Interviewer: The target is an ADF-H domain-containing protein, with this sequence: MASGVKVADDTVELYKAMKLRKTNNRYLIMYIDQTDGLIKVEYTKERDDSISQEEEFKEFLDRLPSDVGRYCIVDLTIPQKNGALKDIMFLITWCPSGATTKSHIMYTTSKKALTDKIREGMTDIQANDLSDLDYRDLLDRGCK

The starting minibinder is: QKEKEKAFLERRAIVMNNFFDNYNYKIKKAERKGKSREEIIEYFSKLYKELQEFFEKEYKAILQ

In silico complex, binder last:
């Protein structure tokens, strides 16, 4: 056991609801609650058809703290090489350069606990600053 | 004592494997885009030093 961190039951349920399309979420932001050692959802955002997906992604980036880690799930609709549209879920491990070494290690070592519960079918990204989360790059990673 | 040392080695291995995978990914991305690698090397060099200092401190605590 790398860190002893576990995933809160509510977090698993929100992920499942998002994956199974029981909710209309564009993204979830999760954190490690050090008081009880659980990964919990800090924020959810429903899809907003009044703005572009790129604008929604920029709003997501604005919610990322500069000094502490997060785990994020972002669902993007991406054109494939054959012209079909596909919904790709990205699992983002946010380890910003402004965070402490302890925070970096905690989020790195706790990721397996998260992926053992929720990773099915997601494209994995680790980001250390916003330049690692370029919208066009994510479209390229999800285009097969 | 042996359980603590085993857990430490597993944690260090996870962190350092992640470190090198992330470094290699960013270096290859910079090469694809024709961008300089200097800032990436500087960041990961600093992070490497911080990680080694953190793990050295944790290991010493286990030996006590």
């Amino acid at each position: 056991m790398a860190s002893g961190v576990k995933v809160a039951d509510d977090t698993v349920e929100l992920y499942k609801a998002m994956k199974l399309r029981k909710t209309n979420n564009r993204y979830l932001i999760m954190y490690i609650d050090q008081t009880d050692g659980l990964i919990k959802v800090e924020y959810t955002k429903e899809r907003d058809d009044s703005i572009s997906q790129e604008e929604e992604f920029k709003e997501f980036l604005d919610r990322l703290p500069s000094d502490v880690g997060r785990y994020c799930i972002v669902d993007l609709t991406i054109p494939q090489k054959n012209g079909a549209l596909k919904d790709i879920m990205f699992l983002i491990t946010w380890c910003p350069s402004g965070a402490t070494t302890k925070s970096h290690i905690m989020y790195t070592t706790s990721k397996k606990a998260l992926t053992d519960k929720i990773r099915e079918g997601m494209t994995d990204i680790q980001a250390n600053d916003l330049s690692d989360l370029d919208y066009r790059d994510l479209l390229d990673r999800g285009c097969k | 004592q042996k359980e603590k040392e085993k857990a430490f080695l597993e944690r260090r291995a996870i962190v350092m494997n992640n470190f090198f995978d992330n470094y290699n990914y960013k270096i290859k991305k910079a090469e694809r885009k024709g961008k300089s690698r200097e800032e990436i090397i500087e960041y990961f060099s600093k992070l490497y030093k911080e990680l080694q200092e953190f793990f050295e401190k944790e290991y010493k605590a286990i030996l006590q």

Designer: All the structures and binding outcomes here are computed predictions, not measurements.

Interviewer: With that binder as the template, what does E50L do in its second helix?

Designer: The mutant is predicted to bind far worse. The glutamate only grazes target T101, yet with leucine the binder has no reliable placement. This spot may prefer a polar side chain, though so faint a contact hardly explains the size of the loss.

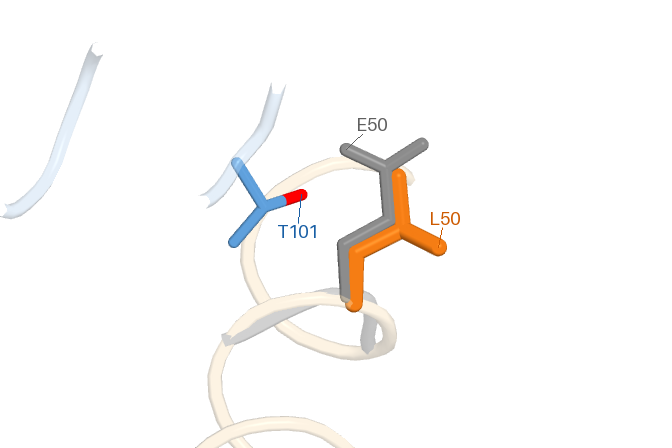
E50L is overlaid on the template's pose near target T101, with the old side chain gray, the new one orange and target residues blue. Dashes in these pictures mark polar contacts in a single prediction; the description keeps to bonds found in a majority of the models.

Interviewer: What about L51R, next door?

Designer: The modelled interaction gets much weaker. L51 rests against target I105, a pairing of two hydrophobic side chains, and the arginine mutant finds no convincing docked position. A long, charged residue probably fits poorly against that nonpolar surface, so leucine stays.

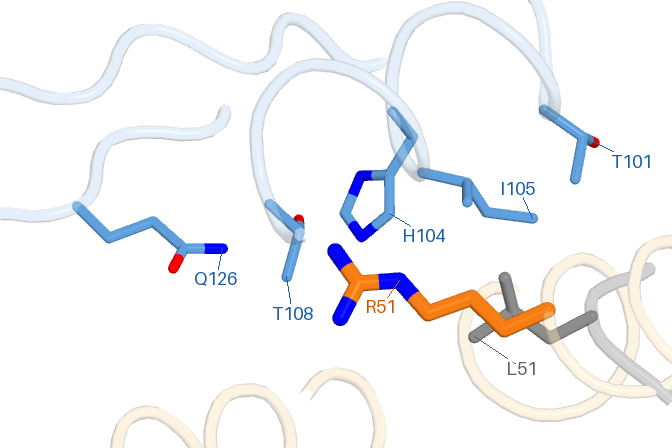
L51R is overlaid on the template's pose, with target T101, H104, I105, T108 and Q126.

Interviewer: And N18Y, in the binder's first helix?

Designer: It is predicted to bind worse. N18 lies against target T108 and hydrogen-bonds to target Q126. Tyrosine touches both and reaches target H104, but loses the hydrogen bond, while binder F54 loses contact with target K102. The extra bulk seems a poor trade for a small, well-placed polar group.

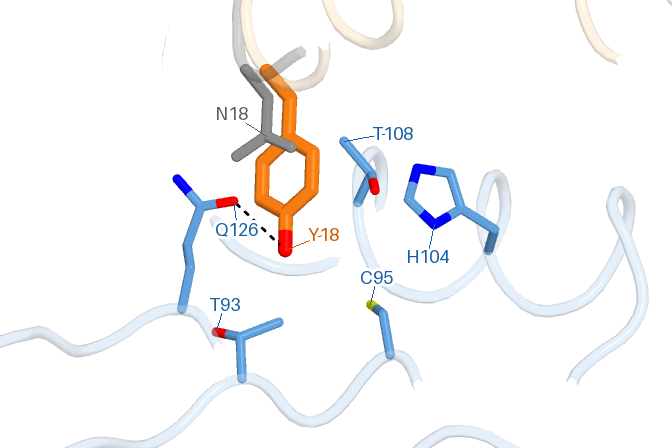
N18Y is shown with target residues including H104, T108 and Q126.

Interviewer: How does S45D, in the second helix, fare?

Designer: This mutant is predicted to bind better and becomes the template. Neither serine nor aspartate keeps a contact with the target, so the contacts don't explain the gain. An effect on the binder's own charge balance is possible, but that is a guess.

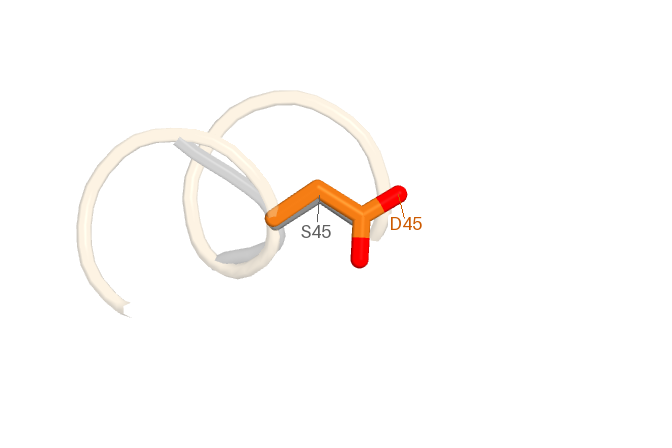
S45D is shown with no target residue near enough to draw.

Interviewer: What comes of E10R, early in the first helix?

Designer: Predicted binding is about the same. Either side chain just brushes target M1, so reversing the charge appears to matter little here. Binder R11 loses its contact with target A2 at no evident cost. The template keeps E10.

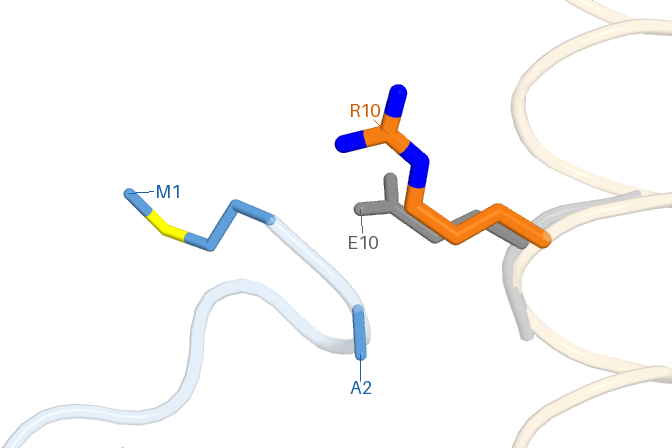
E10R is shown beside target M1 and A2.

Interviewer: And the same swap in the second helix, E50R?

Designer: The modelled interaction gets stronger. Where glutamate only skims target T101, arginine hydrogen-bonds to it and to the backbone of target A99. Its long reach and hydrogen-donating tip probably suit this place, where a target loop meets a helix. Binder R11 again loses target A2. E50R joins S45D in the template.

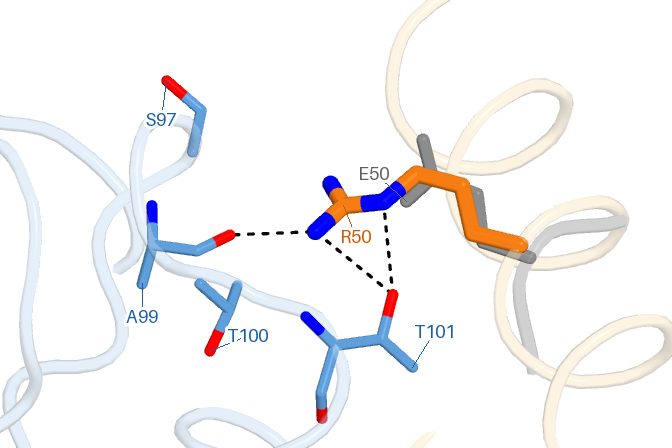
E50R is shown with target S97, A99, T100 and T101.

Interviewer: What happens with L51A on that template?

Designer: It is predicted to bind far worse. Alanine gives up the leucine's contact with target I105 and only grazes target T101. Taken with L51R, this suggests the position needs both hydrophobic character and enough size to reach I105.

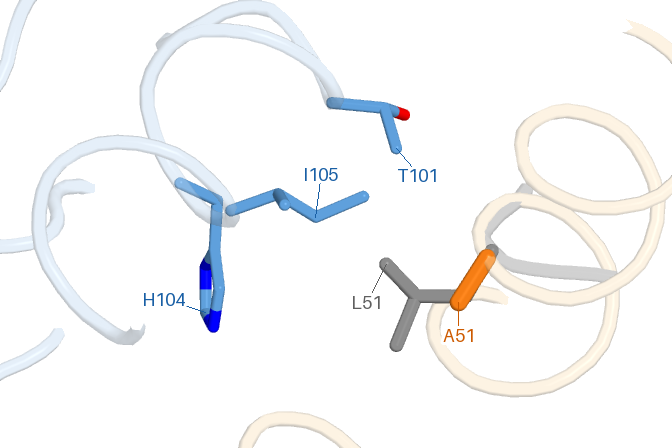
L51A is shown with target T101, H104 and I105.

Interviewer: How about I40V, earlier in the second helix?

Designer: The modelled interaction is essentially unchanged. Neither residue has a lasting contact with the target, and valine is a similar branched side chain, one carbon smaller, which the binder seems to accommodate. The template retains isoleucine.

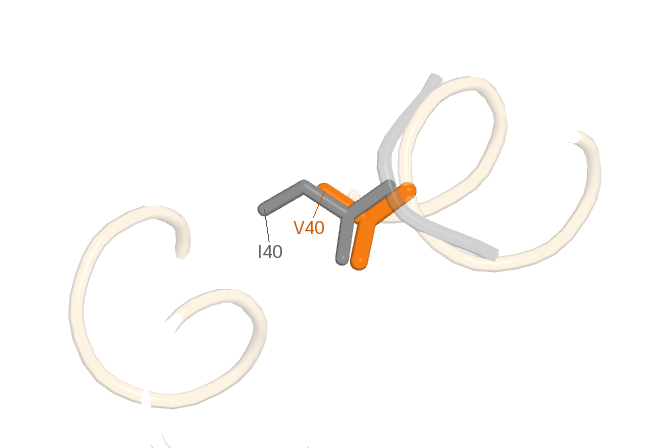
I40V is shown with no target residue within drawing range.

Interviewer: What does N22D do in the first helix?

Designer: It is predicted to bind better. Asparagine sits against target Q126 and hydrogen-bonds to target N128. Aspartate stays against Q126 and hydrogen-bonds to it instead, while binder K26 gains a hydrogen bond to the Q126 backbone. The carboxylate may both accept a bond from the glutamine and help position K26, a helical turn away. The template now carries N22D/S45D/E50R.

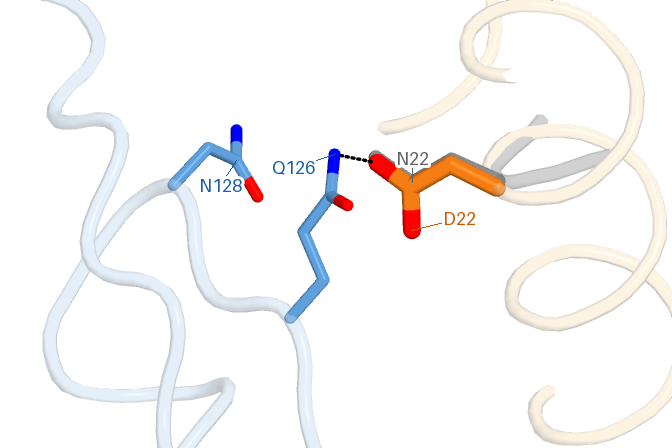
N22D is shown with target Q126 and N128.

Interviewer: And D22L, at the same position?

Designer: The modelled interaction gets weaker. Leucine still touches target Q126, but its side chain cannot hydrogen-bond, and binder K26 loses its bond to that residue's backbone. Further along, binder R11 replaces I14 against target A2, and binder I14 and V15 gain contact with target T108. That apparently fails to make up for the lost polar bonds, so aspartate stays.

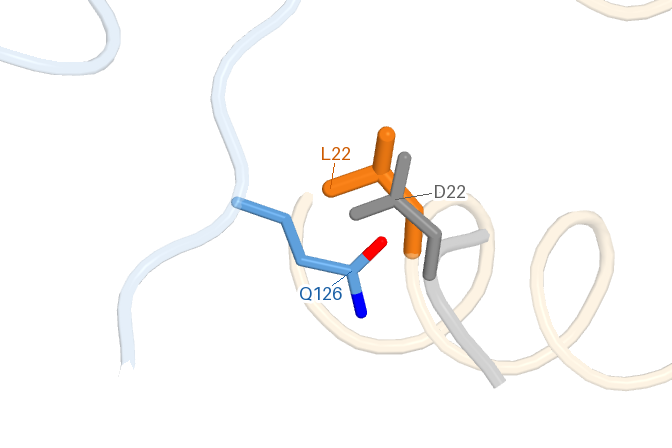
D22L is shown next to target Q126.

Interviewer: What about G34A, in the loop between the binder's helices?

Designer: Predicted binding is far worse. Glycine has no regular contact with the target, yet the alanine mutant cannot be placed with confidence. Contacts don't account for this. Glycine allows backbone angles that are unfavorable for other residues, so it may let the loop turn and align the helices.

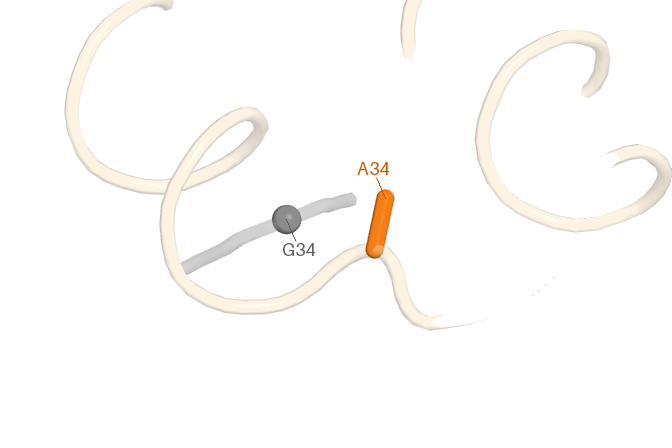
G34A is shown with no target residue close enough to include.

Interviewer: How does F54E, in the second helix, turn out?

Designer: It is predicted to bind about as well as the template. Phenylalanine lies against target T101, K102 and I105. Glutamate keeps those contacts and adds a salt bridge to K102, with no net gain. The aromatic ring seems dispensable, though the swap isn't carried forward.

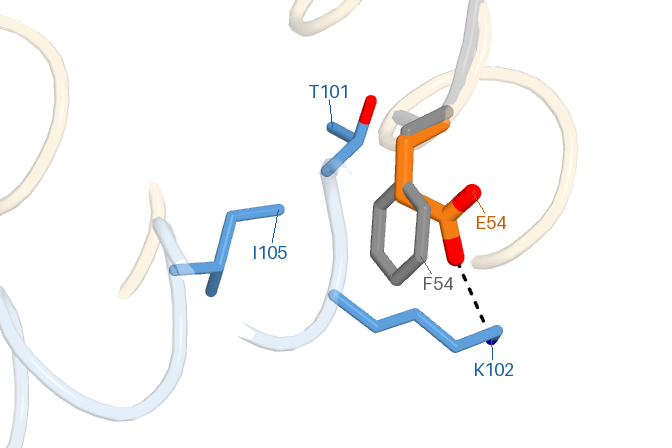
F54E is shown with target T101, K102 and I105.

Interviewer: And E58M, a turn further along?

Designer: The modelled interaction gets much weaker, so E58 stays. Neither side chain holds a contact with the target, which leaves the loss unexplained by the interface. The glutamate might support the binder's helix or its charge balance in a way that neutral methionine cannot.

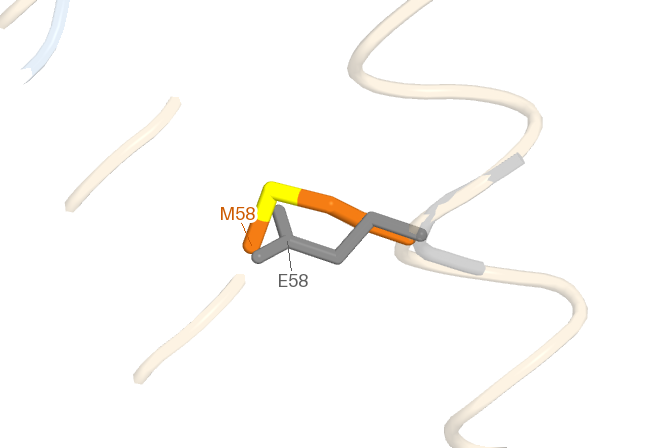
E58M is shown with no target residue near enough to appear.

Interviewer: What does R50V do?

Designer: That mutant is predicted to bind far worse. Valine touches target T101, but the hydrogen bonds to it and to the backbone of target A99 are gone. Binder K26 also loses its bond to the target Q126 backbone, and binder I14 leaves target A2, although binder Y25 settles against target R141. With E50L, this suggests that hydrophobic residues are a poor match at binder position 50.

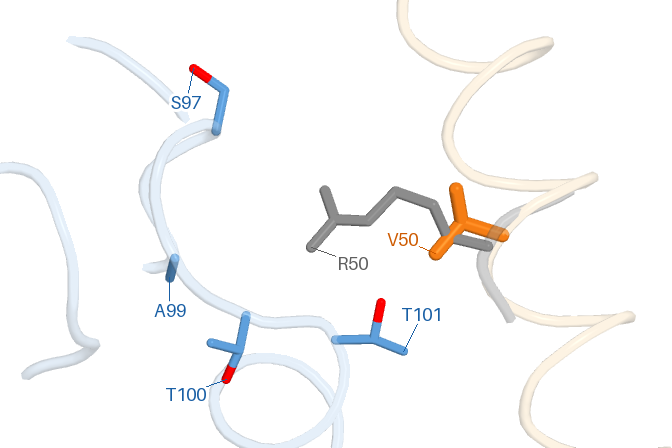
R50V is shown with target S97, A99, T100 and T101.

Interviewer: How about F54Y?

Designer: Predicted binding hardly moves. Tyrosine meets target T101, K102 and I105 just as phenylalanine does, and its hydroxyl brings no new bond to the target. Binder D22 loses its hydrogen bond to target Q126, which suggests that this bond alone is not decisive. The template is unchanged.

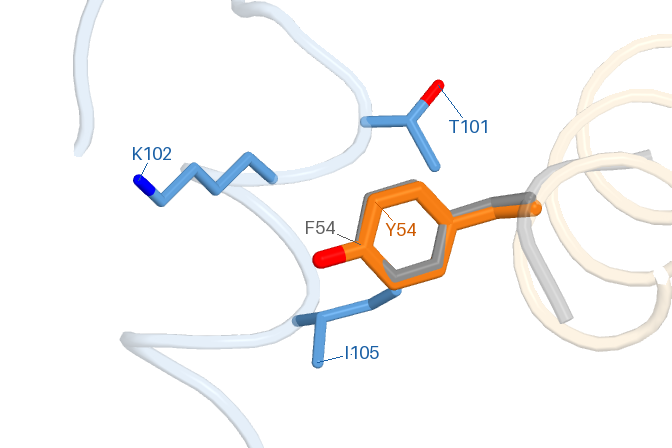
F54Y is shown against target T101, K102 and I105.

Interviewer: And F54A?

Designer: The modelled interaction stays about as strong. Alanine makes only glancing contact with target T101 and I105 and no longer reaches K102, while binder K26 loses its hydrogen bond to target N128. F54 remains in the template, but the swaps there together imply that it contributes less than its contacts suggest.

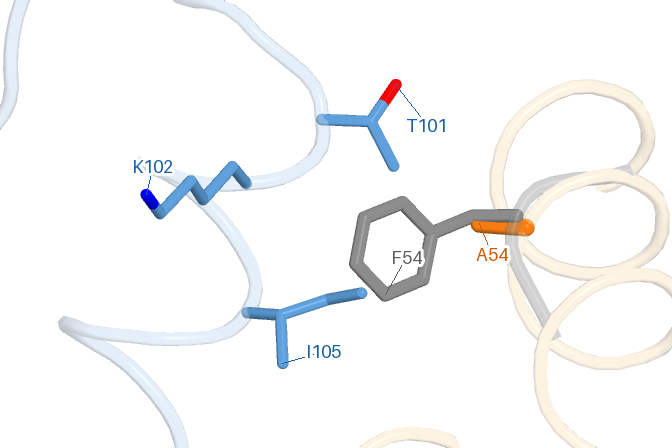
F54A is shown near target T101, K102 and I105.

Interviewer: What comes of K33G, at the end of the first helix?

Designer: It is predicted to bind about the same. Glycine gives up the lysine's salt bridge with target D137, but binder K35 gains salt bridges with target D129 and D132. The nearby lysine may be compensating on this acidic surface. The swap is not kept.

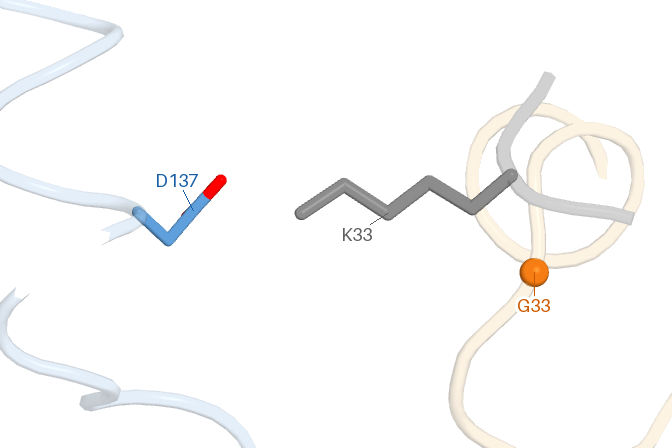
K33G is shown with target D137.

Interviewer: Which design is best overall?

Designer: The N22D/S45D/E50R mutant, which is predicted to bind far better than the start and has a confidently modelled interface. Its sequence is: QKEKEKAFLERRAIVMNNFFDDYNYKIKKAERKGKSREEIIEYFDKLYKRLQEFFEKEYKAILQ

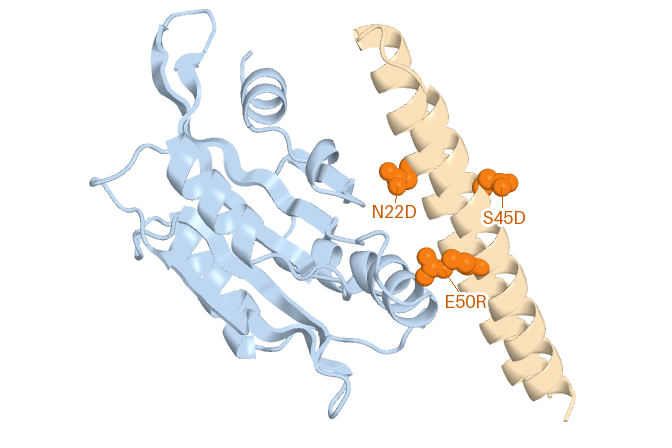
The whole final complex is shown with the target pale blue, the binder pale orange and the N22D/S45D/E50R side chains as orange spheres.

Interviewer: So what does this target want from a binder?

Designer: The predictions favor a hydrophobic patch with polar bonds around it. Binder V15, L51, F54 and F55 gather on target I105. Position 51 appears to need a sizeable nonpolar side chain, whereas 54 tolerates glutamate, tyrosine or alanine.

Around that patch, they favor arginine at binder position 50, reaching target A99 and T101, and small polar residues facing target Q126: asparagine at 18 and aspartate at 22. Binder K26, K29 and K33 supply positive charge opposite target D132 and D137, though K33 can be spared. Binder I14, Y25, Y43 and L47 also line the interface, but like V15, K26, K29 and F55, their preferences are untested.

Away from the target, the predictions favor G34, D45 and E58 in the binder, for reasons the contacts don't reveal. They argue against leucine or valine at 50, arginine or alanine at 51, tyrosine at 18, leucine at 22, alanine at 34 and methionine at 58.